# A nanobody against coenzyme PQQ synthesis protein D

The starting design is a nanobody with no reliably modelled position on its target, coenzyme PQQ synthesis protein D from Bacillota. All structures and binding effects here are computed, and none is measured.

Target: MKIKDGFLLKEIEGDCVVIPVGENLVDFNSMIVLNKTGMFLWKELGEDKSEEQLIEAVVNEYEDVDEETARRDVEEFVKILREKDLVV

Starting nanobody: QWQLVESGGGLVQAGGSLRLSCTASGFTVSSYYMAWYRQTAGNEREWVAFISIGGSTYYAKSVKGRFTISRDNAKNTVYLQMNSLKPEDTAVYYCATSSGLSPHISIFDYWGQGTPVTVSS

Computed backbone of the complex, before any changes:
Amino acid sequence: MKIKDGFLLKEIEGDCVVIPVGENLVDFNSMIVLNKTGMFLWKELGEDKSEEQLIEAVVNEYEDVDEETARRDVEEFVKILREKDLVV
Amino acid sequence: QWQLVESGGGLVQAGGSLRLSCTASGFTVSSYYMAWYRQTAGNEREWVAFISIGGSTYYAKSVKGRFTISRDNAKNTVYLQMNSLKPEDTAVYYCATSSGLSPHISIFDYWGQGTPVTVSS
């Protein structure tokens, strides 16, 4: 899976706001706010990746995060992306 | 149970002003990102204004300089001050927030029933 093109990321107060641009203004009409981990996962999905690859990326990036926590967080994140049709 | 109730809509002449209110219950408005959306007949909802937890404000290009989002934490209420209104601003206006169900990604999926605004020429 991969995030659709046409979003800009803007860091605000330690969070990230995802701003649709161009044709995405027509297709997606909601603001998205990401925390630090959400921004990491969003940027990882700039290239096609599986849920297992995302879980591995989280475990490798965050020293104190175990696989069970990473799996839960990634699964919840991906569920929202699919429900909102943000991935291809 | 979270609720958002919009009020203050009505009929106003072009060039006029109107202030919308959004009163929240079940959560504290200063703890969540809050937004205003609007919808014209036959179209999808469009984002209008956004206020962060820290109080930073952001606006759609079509309303920047004319609309102001603010909040009153003592009243648990978010406002949209609309100035220099145009017929194109005619819409149902919705207050919105995120569910907060995922700490990593928040999408503005909670909204009230809306308050209609009509701007006559």

Each mutant is compared with the working design, the best variant so far. Mutations are always in the nanobody, and numbering runs sequentially along each chain, without an antibody scheme.

## The CDR3 and CDR2 loops

I105W enlarges a CDR3 isoleucine whose contacts cannot be assigned. The mutant ranks lower. Its placement is also uncertain, so the structure offers no explanation.

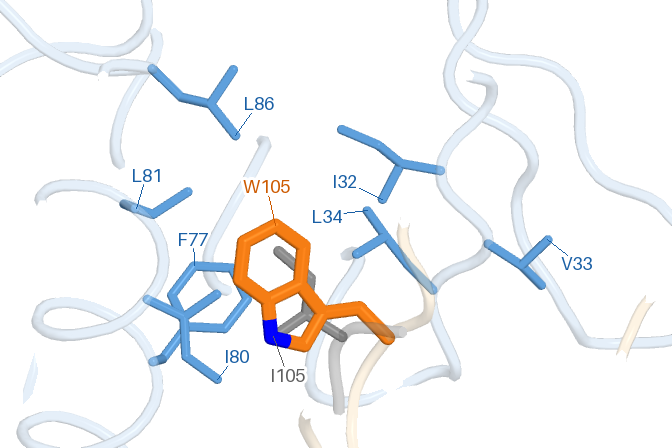
I105W with target I32, L34, F77 and I80; in close-ups the old side chain is gray, the new one orange and target residues blue. Dashes in these pictures mark polar contacts in a single prediction; the text follows the consensus of the predictions, so the two can differ.

Y58R puts a positive charge in place of a CDR2 tyrosine, likewise without assignable partners. Predicted binding is essentially unchanged. The pose remains unsettled, and the tyrosine stays.

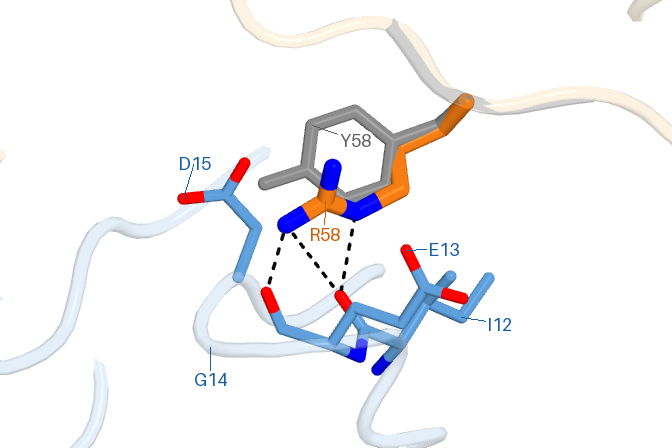
Y58R with target I12, E13 and D15, the old binder laid onto the new pose.

S106R replaces a CDR3 serine, its contacts unknown, with a long cationic side chain. Predicted binding is far stronger, and this becomes the working design. The nanobody now has a defined pose, with the R106 backbone hydrogen-bonded to that of target strand residue V33. A main-chain bond does not itself explain why arginine is favored.

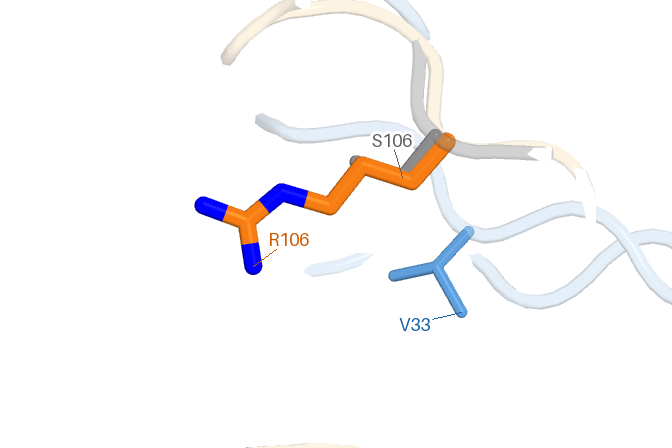
S106R with target V33.

## Along the target's strands

F108V shrinks a CDR3 phenylalanine that lies against target M31 and hydrogen-bonds through its backbone to target S30 and M31. It is predicted to be very damaging. Valine keeps those contacts, but binder Y33 loses target V17 and binder I107 loses target F28. The ring may help seat the surrounding interface.

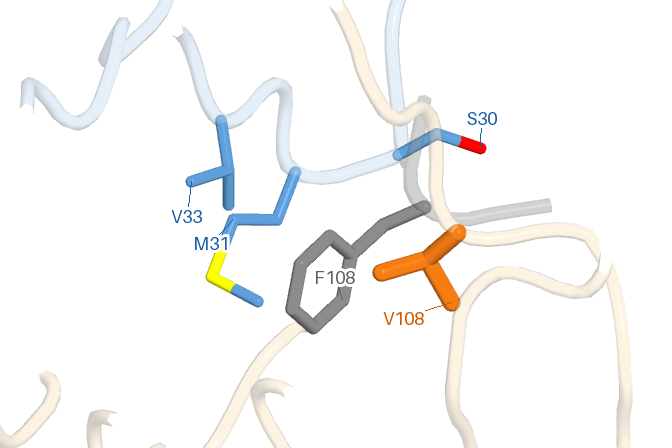
F108V with target S30, M31 and V33.

Y33F removes the hydroxyl from a CDR1 tyrosine that hydrogen-bonds to target D15 and rests against target D15, V17, M31 and V33. This is expected to hurt. The hydrogen bond and the M31 contact disappear, suggesting that the hydroxyl both engages the acid and positions the ring.

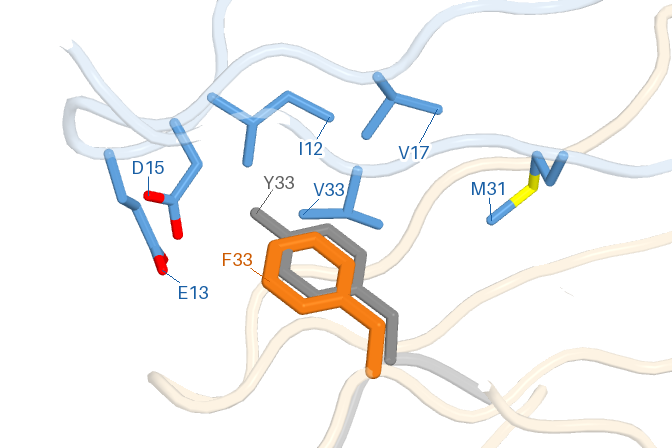
Y33F with target D15, V17, M31 and V33.

P103A replaces a CDR3 proline whose backbone hydrogen-bonds to target N35. It is predicted to be tolerated, with no real gain, and is not kept. That bond survives, apparently needing no proline ring, and binder Y37 gains one to the backbone of target N29.

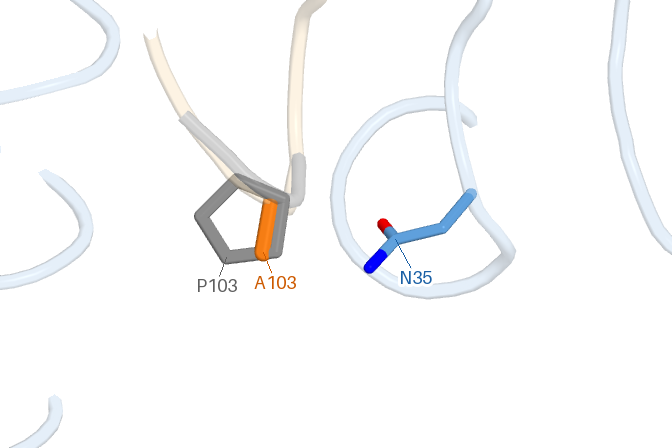
P103A with target N35.

## CDR2 and its charged neighbors

Y58R returns, now in a posed complex where the tyrosine lies against target K10 and I12. This time it ranks lower. Arginine forms a salt bridge with target D15 and binder H104 meets target F77, but the tyrosine's contacts go, as do those of binder Y33, I107 and F108 with target V17, F28 and S30, respectively. The new ion pair seems not to repay that rearrangement.

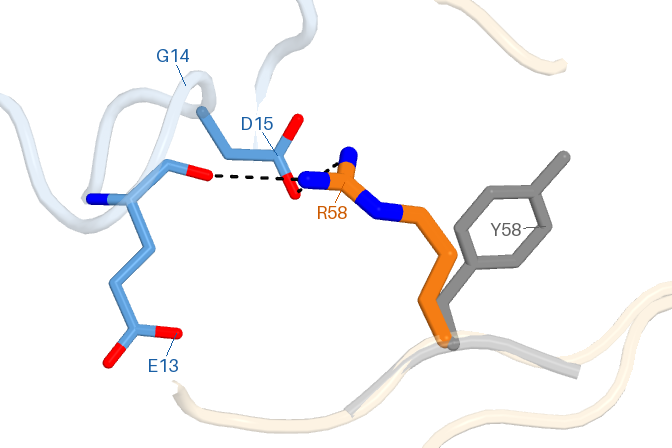
Y58R with target E13, G14 and D15, the old binder laid onto the new pose.

Y58D substitutes a short acid for the same ring beside target K10 and I12. It is predicted to strengthen binding greatly and joins S106R in the working design. Aspartate stays against K10 and forms a salt bridge with it, so charge complementarity is the likely reason. Elsewhere, binder A35 reaches target M31 and binder E44 reaches target L25 and N29, while binder R45 loses its backbone bond to N29.

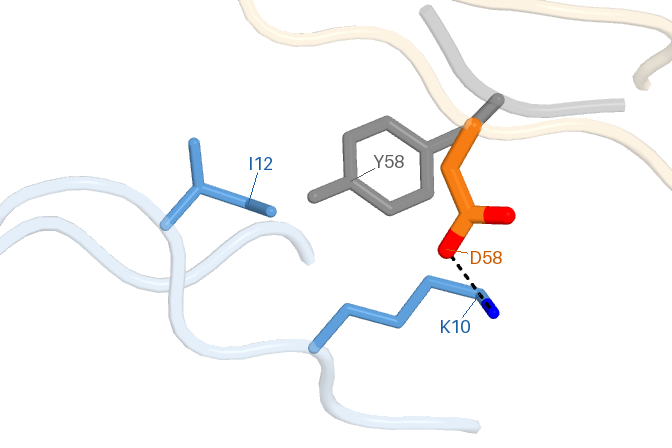
Y58D with target K10 and I12.

## CDR3 beside the helix

S102R lengthens a serine that only grazes target helix residue I80. The mutant ranks higher and is carried forward. Arginine lies against I80, probably using its aliphatic stem to cover hydrophobic surface that serine cannot. The main-chain bond with target N35 also moves from binder H104 to P103.

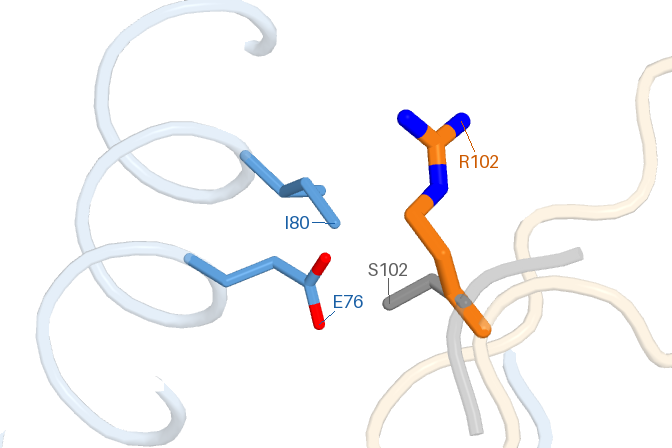
S102R with target E76 and I80.

## The strand face and the loops around it

Y33H puts a smaller, more polar ring where tyrosine touches target D15, V17, M31 and V33. Predicted binding is much weaker. Histidine still hydrogen-bonds to D15 but otherwise keeps only V33, though binder W47 picks up M31. The hydrogen bond appears insufficient without broad hydrophobic coverage.

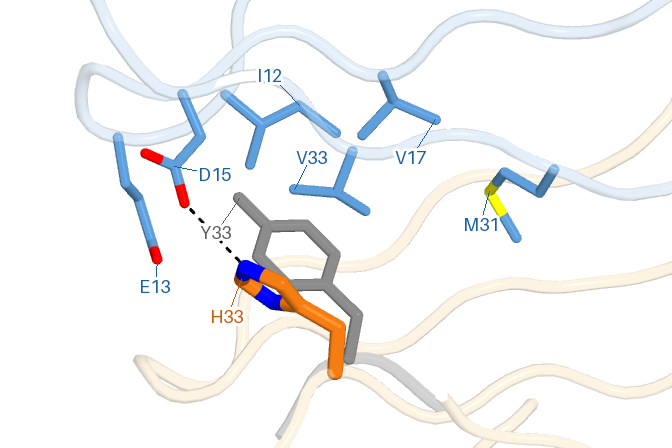
Y33H with target D15, V17, M31 and V33.

F50L trims a CDR2 phenylalanine that spans target I12, V17, I19 and M31. It is predicted to weaken binding. Leucine reaches only I12 and M31, and M31 trades binder Y33 for W47. The smaller side chain suits this greasy patch chemically but probably underfills it.

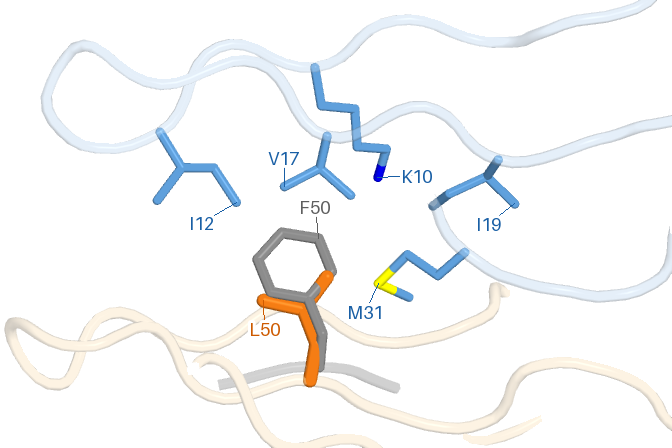
F50L with target I12, V17, I19 and M31.

P103L adds bulk at the proline now sharing a main-chain bond with target N35. The mutant ranks lower. Leucine merely brushes N35, the bond reverts to binder H104, and binder R106 loses a salt bridge that it makes with target D15 in the working design. The larger residue may shift the loop.

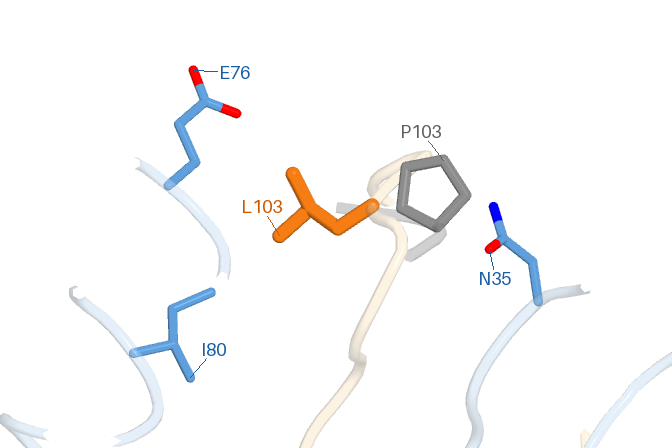
P103L with target N35, E76 and I80.

Y33L offers an aliphatic side chain to the tyrosine's partners, target D15, V17, M31 and V33. It is expected to hurt badly. Only the M31 contact remains, and binder F108 also loses V33. Hydrophobicity alone seems a poor substitute for a flat ring with a polar tip.

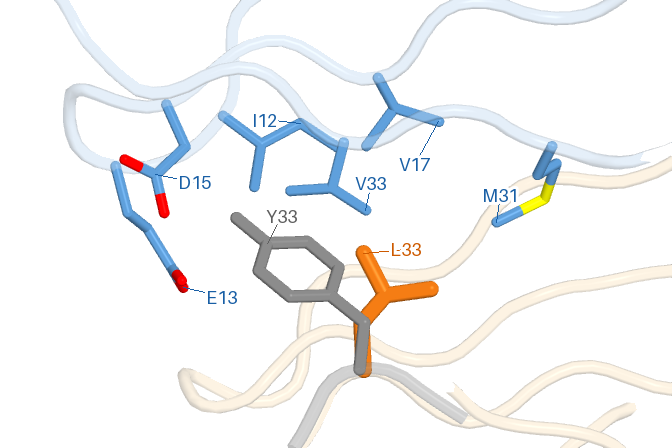
Y33L with target D15, V17, M31 and V33.

F50N places a small amide where phenylalanine covers target I12, V17, I19 and M31. It ranks far lower, and the complex can no longer be modelled reliably. Asparagine presumably gives up both the ring's reach and the nonpolar character that leucine retains.

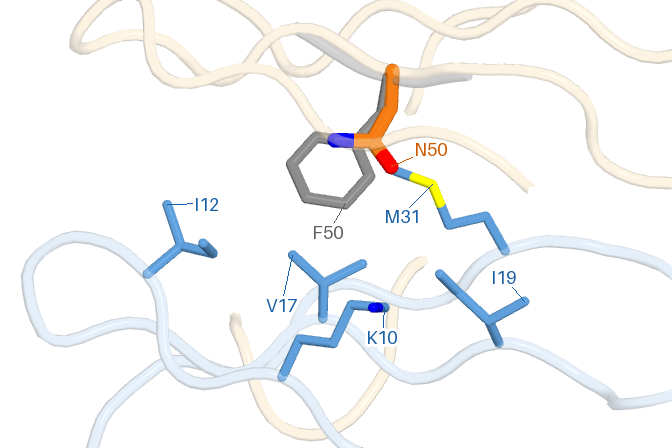
F50N, laid onto the earlier design's pose, with target I12, V17, I19 and M31.

S52N enlarges a CDR2 serine that hydrogen-bonds to target E13. The change is predicted to be highly damaging. Asparagine touches target I12 instead, the backbone of binder G54 also lets go of E13, and binder Y33 loses target M31. A compact hydroxyl likely lets this loop close around the glutamate.

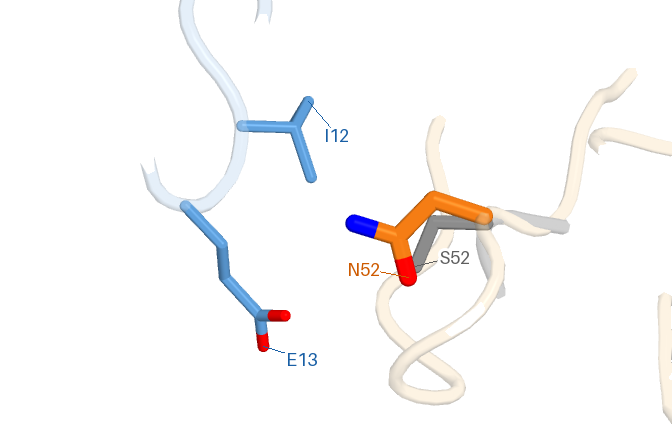
S52N with target I12 and E13.

## The CDR3 turn

P103G removes the side chain from the proline whose backbone pairs with target N35. Predicted binding is weaker. Glycine only skims target E76, F77 and I80, and binder I105, R106 and F108 lose their side-chain contacts with target I32, D15 and V33, respectively. Since alanine is tolerated in an earlier background, glycine's extra flexibility may be the problem.

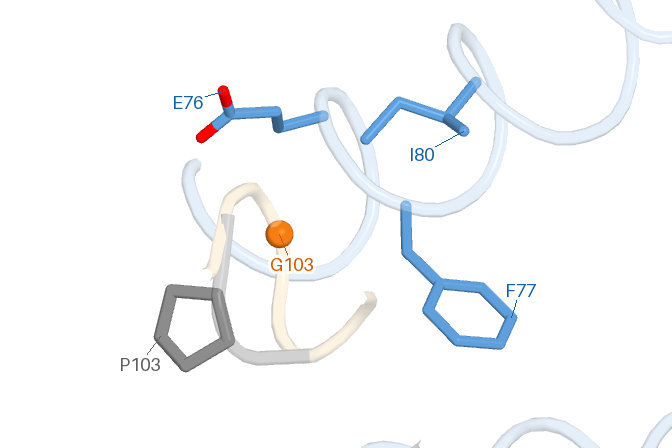
P103G with target E76, F77 and I80, the old binder laid onto the new pose.

H104Y enlarges a ring nestled against target N35, T37 and D73. It ranks lower. Yet tyrosine keeps those partners, adds target F77 and a hydrogen bond to D73, and takes over the N35 main-chain bond from binder P103. The contacts do not readily explain this result.

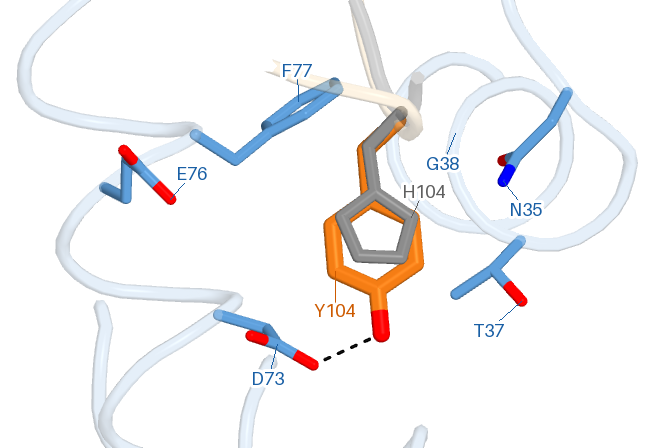
H104Y with target N35, T37, D73 and F77.

## CDR1 over the strands

Y33K brings a flexible cation to the tyrosine's site on target D15, V17, M31 and V33. It is predicted to weaken binding sharply, and no dependable pose emerges. Lysine could in principle pair with the acid, but probably suits the hydrophobic remainder poorly.

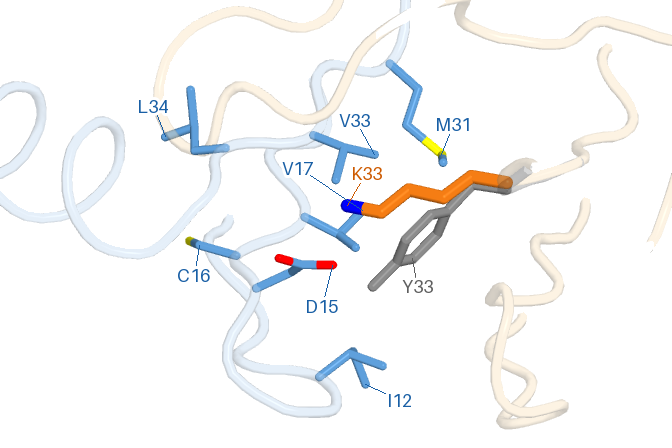
Y33K, laid onto the earlier design's pose, with target D15, V17, M31 and V33.

Y33W presents a larger aromatic to those same partners. This is expected to hurt. Tryptophan touches target I12, V17 and V33 but loses D15 and M31, and binder D58 sits less snugly against target K10. As with phenylalanine, a broad hydrophobic ring seems to limit the cost without replacing the hydroxyl.

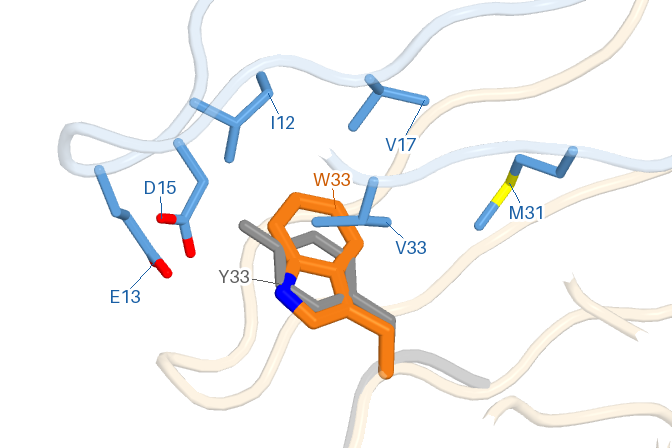
Y33W with target I12, D15, V17, M31 and V33.

## The whole interface

The best design carries Y58D/S102R/S106R. It ranks far higher than the start, and its interface is predicted with confidence.

Final nanobody: QWQLVESGGGLVQAGGSLRLSCTASGFTVSSYYMAWYRQTAGNEREWVAFISIGGSTDYAKSVKGRFTISRDNAKNTVYLQMNSLKPEDTAVYYCATSSGLRPHIRIFDYWGQGTPVTVSS

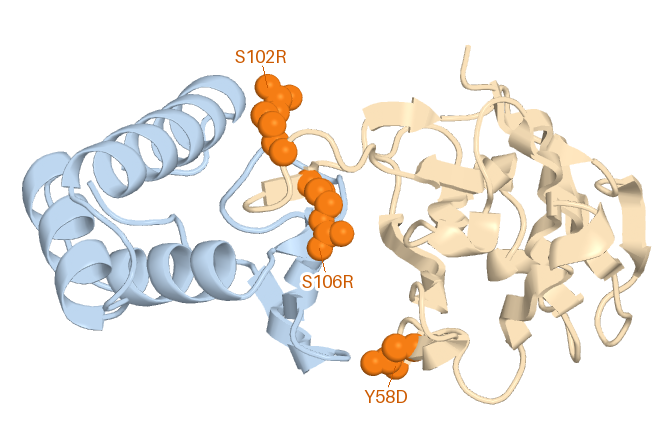
The final complex, target pale blue and binder pale orange, with the side chains of Y58D/S102R/S106R as orange spheres.

The predictions favor aromatic coverage of the hydrophobic face formed by target I12, V17, I19, M31 and V33. Binder F50, F108 and Y33 provide it, with the tyrosine's hydroxyl reaching target D15. Around that face they favor matched polar partners: an acid at binder position 58 for target K10, a small serine at 52 for target E13, and arginine at 106, which ends up paired with target D15.

The favored CDR3 runs alongside the target, making main-chain bonds to its M31, V33 and N35. Binder I105 and I107 supply hydrophobic contact with target I32 and I80, and a long arginine at 102 also rests on I80. Position 103 is best as proline, or perhaps alanine, and 104 as histidine rather than tyrosine.

The predictions argue against smaller or more polar replacements for the central aromatics, tryptophan at 33, arginine at 58, extra bulk at 52, and leucine or glycine at 103. An added hydrogen bond or salt bridge is not enough by itself to make a mutant rank higher.